Tuning a minibinder against a hemerythrin domain

The target is a hemerythrin domain-containing protein from Pigmentibacter: MDIIKKLINDHHNALALIEKLEKRTQKNDDKTQELVQKLYDEISLHAKSEEKALYKMCEKKNIKLRDIVLEGKIEHSLITRLLEKLISTTPGEDGKFKAILFVLKELLEHHALCDEEEELFPQIKKYFTERELIEMGKFFDDYKEELTVQ

The starting binder has 67 residues: MKPLIDMSSSEILEYFAERLEGGSEDAIVEILIELADYIEEVKKEHGKNKKGRKKRIKIIIAILLLI

The site lies on the target's helices. The binder's second helix runs past the target's Lys85, Lys96, Ala99, Phe102, Val103 and Glu106, and its third meets Leu78, Arg81, Leu82, Leu107 and His110. All structures and binding effects here come from computation, not experiment. Every edit is to the binder, and each design is built on and compared with the current lead, initially the starting sequence.

What happens to binding with isoleucine 33 to glycine, glutamate 40 to proline and isoleucine 67 to alanine? It likely drops sharply. In the lead, Ile33 rests against the target's Lys96 and Ala99, Glu40 grazes Phe102, and the backbone of Ile67 hydrogen-bonds to Arg81. The new design has no reliable bound structure. Glycine and proline both tend to destabilize helices, so the second helix may suffer.

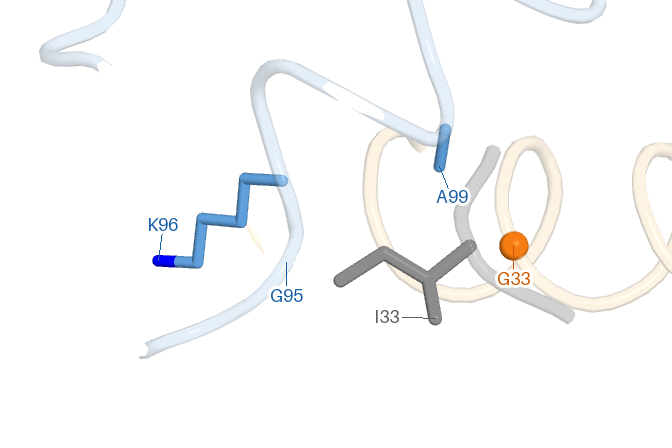
Isoleucine 33 to glycine, with the old side chain in gray, the new in orange, and the target's Gly95, Lys96 and Ala99 in blue. The close-ups each come from a single predicted structure, whose polar contacts are dashed; the discussion ignores those that don't recur across predictions.

Do isoleucine 33 to tyrosine and isoleucine 67 to methionine strengthen or weaken the grip? They are predicted to weaken it. Again the binder cannot be placed with confidence. An aromatic ring may fit poorly between the target's Lys96 and Ala99, though the edit at the binder's tail could also matter.

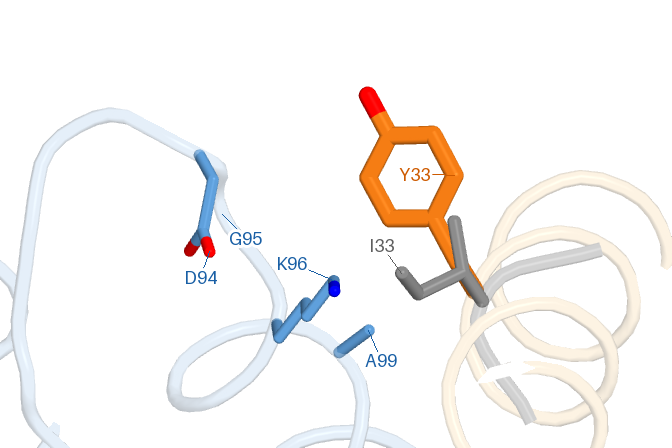
Isoleucine 33 to tyrosine, beside the target's Asp94, Gly95, Lys96 and Ala99.

Would a design with isoleucine 33 to lysine, isoleucine 57 to methionine and isoleucine 67 to methionine lose grip? Yes, its modelled grip loosens. Ile57 lies against the target's His110 in the lead, but the new contacts are uncertain. Putting a positive charge near the target's Lys96 is one possible cost.

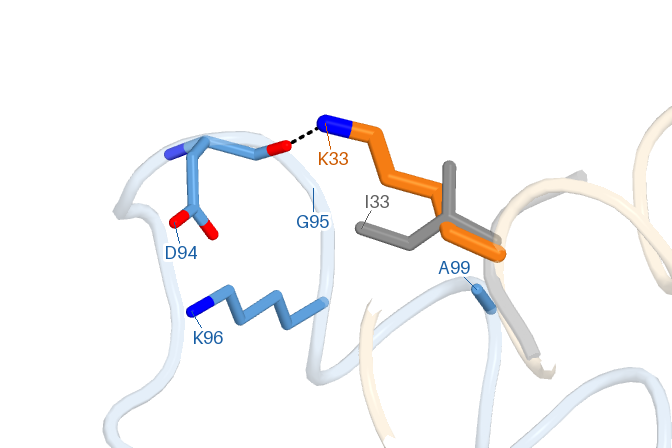
Isoleucine 33 to lysine, beside the target's Asp94, Gly95, Lys96 and Ala99.

Can glutamate 25 to arginine, leucine 35 to alanine and leucine 65 to proline out-bind the current lead? No, the prediction falls far short, with no dependable docking. Each edit threatens something: arginine reverses the charge that pairs with the target's Lys85, alanine shortens the reach to Val103, and proline may distort the third helix where it meets Leu78.

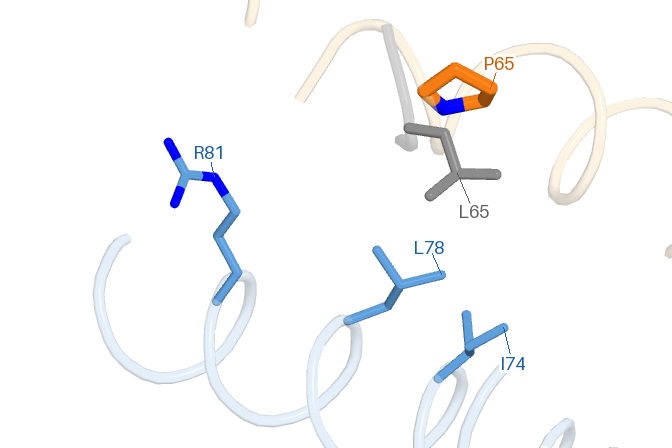
Leucine 65 to proline, near the target's Ile74, Leu78 and Arg81.

What is the verdict on valine 29 to threonine with leucine 65 to glutamine? Very favourable: predicted binding rises greatly, and this becomes the current lead. Threonine is about the size of valine and keeps its contact with the target's Lys96, while gaining a hydrogen bond to Lys85. Gln65 lies against the target's Leu78 as leucine did, but offers a polar tip. The new bond is a plausible explanation, although neither edit is tested alone.

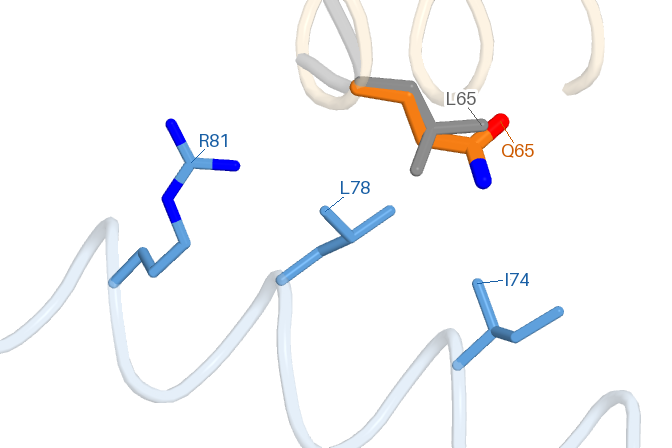
Leucine 65 to glutamine, near the target's Ile74, Leu78 and Arg81.

How does binding respond to alanine 36 to serine and isoleucine 67 to methionine? It likely goes down. Ser36 still touches the target's Ala99 and Phe102, and position 67 keeps its backbone bond to Arg81, so the contacts do not explain the loss. A hydroxyl may be unwelcome against those nonpolar neighbours.

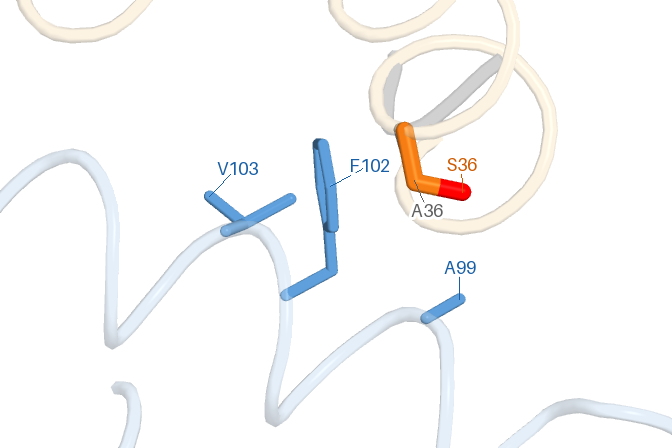
Alanine 36 to serine, facing the target's Ala99, Phe102 and Val103.

Is the grip stronger or weaker with isoleucine 28 to threonine, alanine 36 to serine and isoleucine 57 to methionine? Much weaker, by prediction. Position 28 still only brushes the target's Lys85, Ser36 keeps alanine's neighbours, and Met57 reaches Glu106 as well as His110. New contacts form elsewhere, including a salt bridge from the binder's Lys50 to the target's Glu118. However, the binder's Arg56 loses its bridge to Glu106, Leu35 leaves Val103 and Leu64 leaves Leu82, which may matter more.

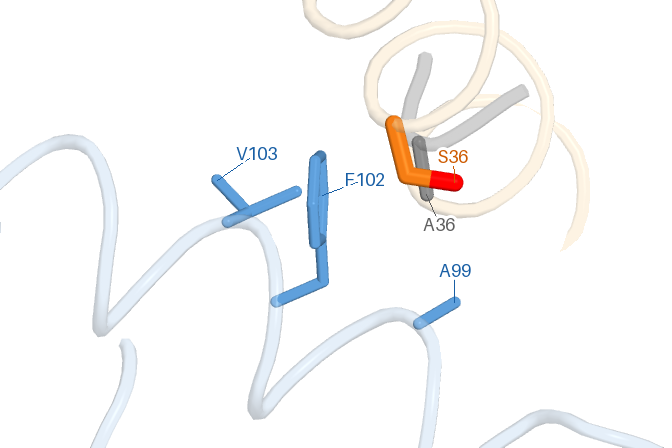
Alanine 36 to serine, with the target's Ala99, Phe102 and Val103.

Would glutamate 25 to arginine, isoleucine 39 to valine and isoleucine 57 to lysine loosen the hold? Yes, it is expected to loosen. Val39 retains the target's Phe102 and Glu106, and Lys57 stays on His110 while adding salt bridges to Glu71, Glu75 and Asp115. Arg25, though, gives up both the salt bridge and the backbone hydrogen bond to the target's Lys85. Like charges repel, and the new bridges apparently cannot compensate.

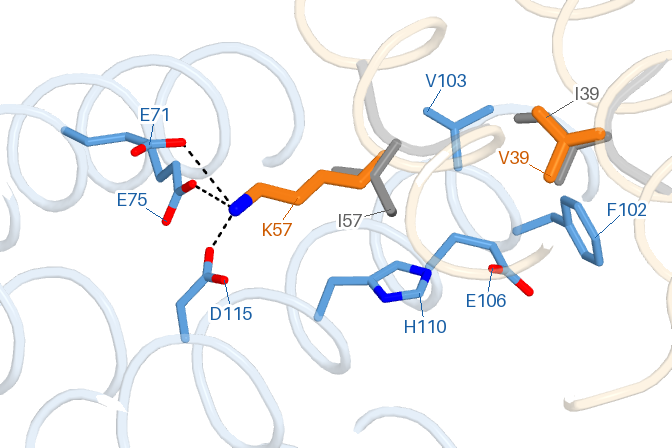
Isoleucine 57 to lysine and isoleucine 39 to valine, among the target's Glu71, Glu75, Phe102, Glu106, His110 and Asp115.

Can isoleucine 39 to leucine with glutamine 65 to lysine beat the current lead? No, computed binding falls short. Leu39 keeps the target's Phe102 but lets go of Glu106, and the binder's Lys43 stops packing there too. Lys65 merely skims the target's Ile74 and Leu78, where glutamine sat against Leu78. Leucine and isoleucine branch differently, so even this swap may alter the fit.

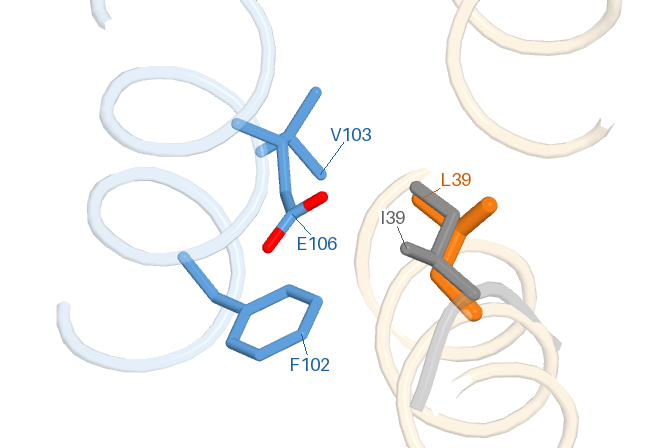
Isoleucine 39 to leucine, beside the target's Phe102, Val103 and Glu106.

How should we judge isoleucine 57 to leucine with isoleucine 61 to tyrosine? Very unfavourably: modelled binding drops steeply. Leu57 stays on the target's His110, while Tyr61 keeps Leu78 and Leu107 and adds a hydrogen bond to Glu75. Yet the binder's Glu25 loses its salt bridge to Lys85, Thr29 its hydrogen bond there, and Gln65 its contact with Leu78. The bulky ring may shift the whole binder.

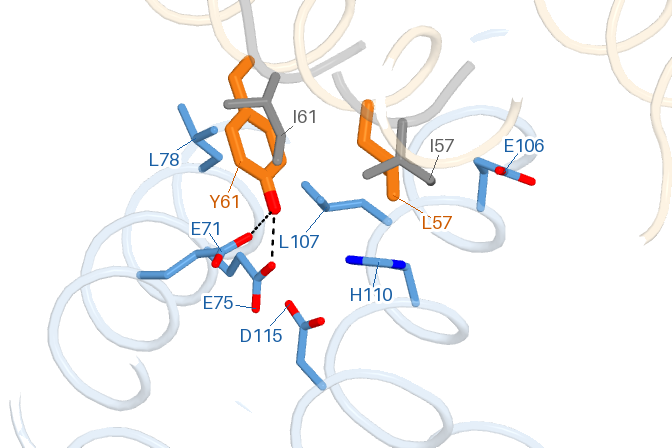
Isoleucine 61 to tyrosine and isoleucine 57 to leucine, among the target's Glu75, Leu78, Leu107 and His110.

Where does binding go with isoleucine 33 to lysine and isoleucine 57 to methionine? It likely goes far down. Lys33 abandons the target's Lys96 and Ala99 for Gly95 and a hydrogen bond to the Asp94 backbone. Met57 spreads from His110 onto Glu106 and Leu107, but the binder's Thr29 loses its bond to the target's Lys85. The added contacts seem a poor trade for those lost.

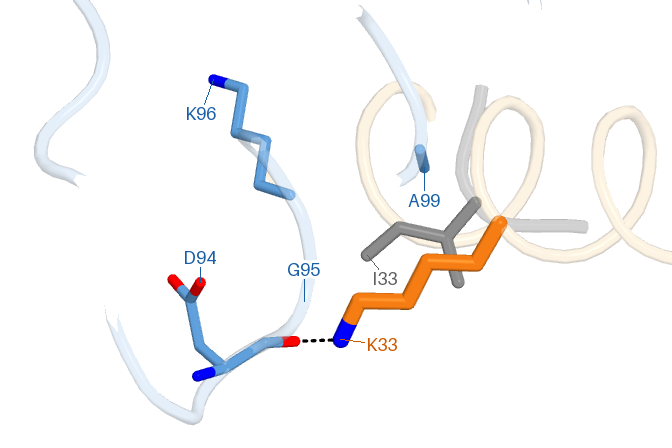
Isoleucine 33 to lysine, with the target's Asp94, Gly95, Lys96 and Ala99.

Do leucine 32 to phenylalanine, isoleucine 33 to glutamate and alanine 36 to asparagine tighten or weaken the grip? They weaken it in the model. Phe32 presses on the target's Leu82, Lys85, Ile100 and Val103, which leucine only grazed. Asn36 keeps alanine's contacts and bonds to the Ala99 backbone, while Glu33 retains just a light touch on Asp94 and Ala99. The binder's Glu25 switches its salt bridge from the target's Lys85 to Lys96, and Thr29 loses Lys85 too, suggesting that the larger residues displace the helix.

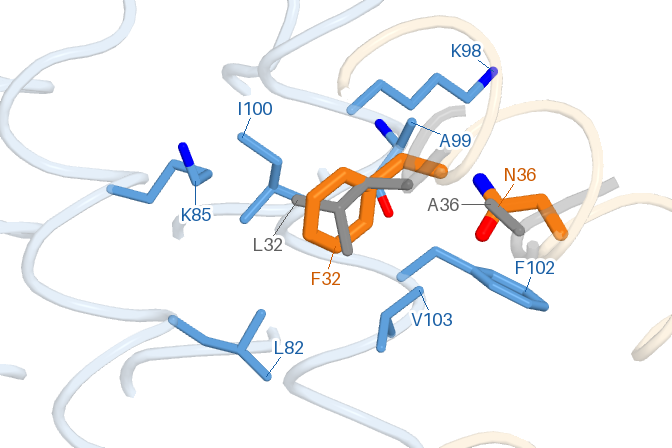
Leucine 32 to phenylalanine and alanine 36 to asparagine, among the target's Leu82, Lys85, Ala99, Ile100, Phe102 and Val103.

Would leucine 35 to glutamate, glutamate 40 to alanine and arginine 53 to glutamine cost any grip? Yes, a great deal is predicted to go. In the lead these positions meet the target's Val103, Phe102 (lightly) and Cys114, respectively; now no trustworthy complex emerges. Burying a charge against Val103 is a likely cost, though it is not isolated.

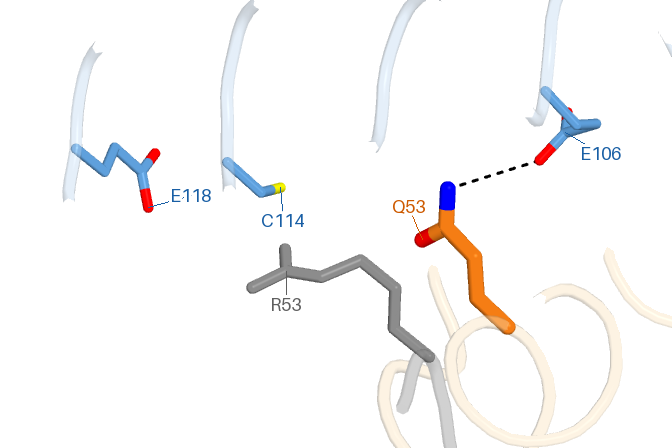
Arginine 53 to glutamine, near the target's Glu106, Cys114 and Glu118.

Can methionine 1 to serine, glutamate 45 to lysine and isoleucine 60 to valine outdo the current lead? Yes, predicted binding improves, and this design becomes the current lead. Positions 1 and 45 make no lasting contact with the target, before or after. Val60 still brushes the target's Val103 but no longer Glu106, and the binder's Leu64 now packs against Val103. The smaller residue may let the helix settle closer, but the contacts explain little.

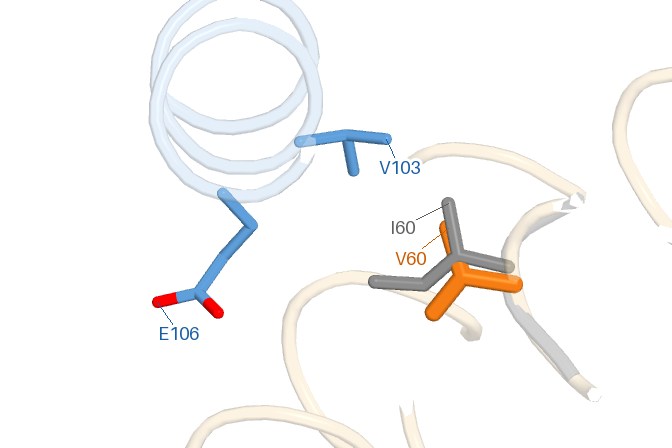
Isoleucine 60 to valine, near the target's Val103 and Glu106.

What verdict do isoleucine 57 to glycine and glutamine 65 to phenylalanine earn? A very unfavourable one: expected binding plunges. Gly57 hardly reaches the target's His110, and Phe65 lies on Ile74 instead of Leu78. Despite gains near Cys114 and Glu118, the binder's Glu25 loses its backbone bond to Lys85, Ile33 leaves Lys96, and Lys43 stops packing on Glu106. Changes in the third helix thus appear to unsettle the second.

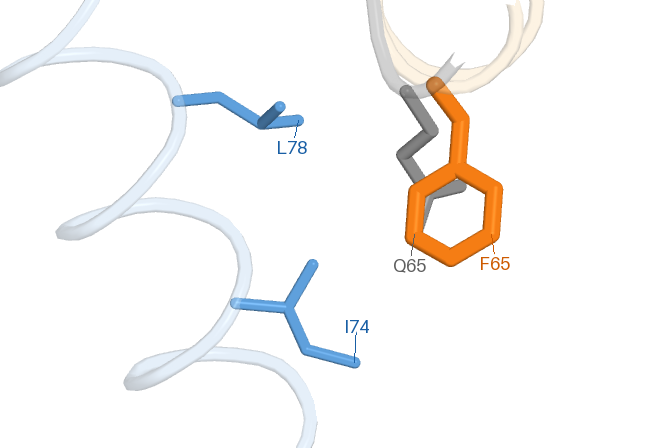
Glutamine 65 to phenylalanine, beside the target's Ile74 and Leu78.

What happens to binding with glutamate 25 to aspartate, valine 60 to methionine and isoleucine 61 to aspartate? It likely falls a long way, and the binder's placement becomes unreliable. Asp25 may be too short for the target's Lys85, Met60 adds bulk near Val103, and Asp61 puts a charge where isoleucine met nonpolar Leu107. Any of these could contribute.

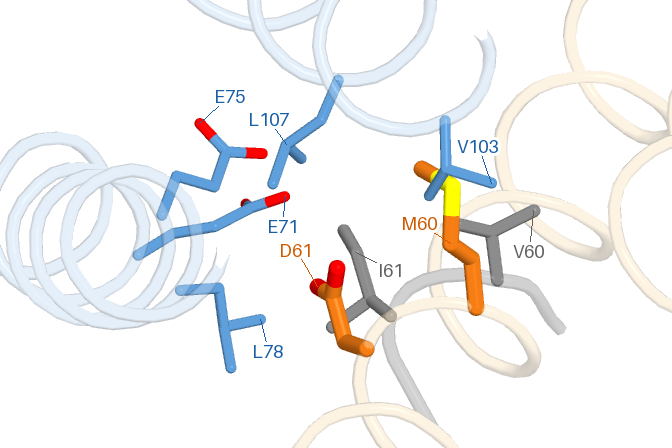
Isoleucine 61 to aspartate and valine 60 to methionine, among the target's Glu75, Leu78, Val103 and Leu107.

The best design overall carries Ser1, Thr29, Lys45, Val60 and Gln65. It is predicted to bind far better than the start, with a confidently modelled interface: SKPLIDMSSSEILEYFAERLEGGSEDAITEILIELADYIEEVKKKHGKNKKGRKKRIKIVIAILQLI

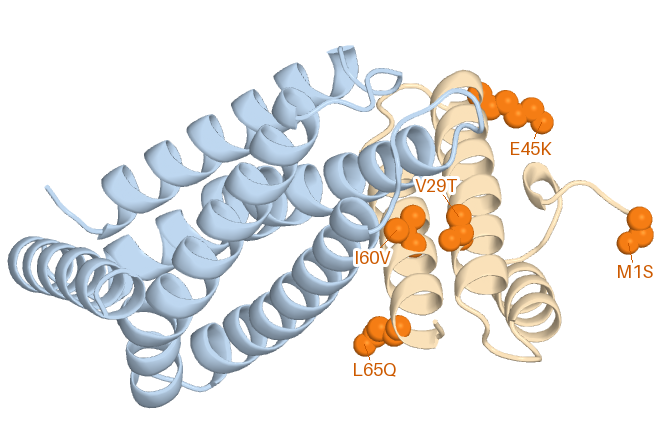
The final complex, with the target pale blue, the binder pale orange and the side chains that differ from the start as orange spheres.

What does this target want? The predictions favor a nonpolar centre with polar anchors. On the binder's second helix, Leu32, Ile33, Leu35, Ala36 and Ile39 cover the target's Leu82, Ala99, Ile100, Phe102 and Val103. On the third, Ile57, Ile61 and Leu64 meet His110, Leu107 and Leu78, with small Val60 and neutral, polar Gln65 alongside. The target's Lys85 is served by an acid at binder position 25 and a hydroxyl at 29, Glu106 by the basic Lys43 and Arg56, and Arg81 by the backbone of the binder's tail.

The predictions disfavor glycine or proline in these helices, charges at 33, 35 or 61, polar residues at 36, and aromatic bulk at 32, 33, 61 or 65. Because edits always come in groups, these are tendencies. Above all, extra contacts do not pay off in these models when the design gives up its hold on the target's Lys85 or Glu106.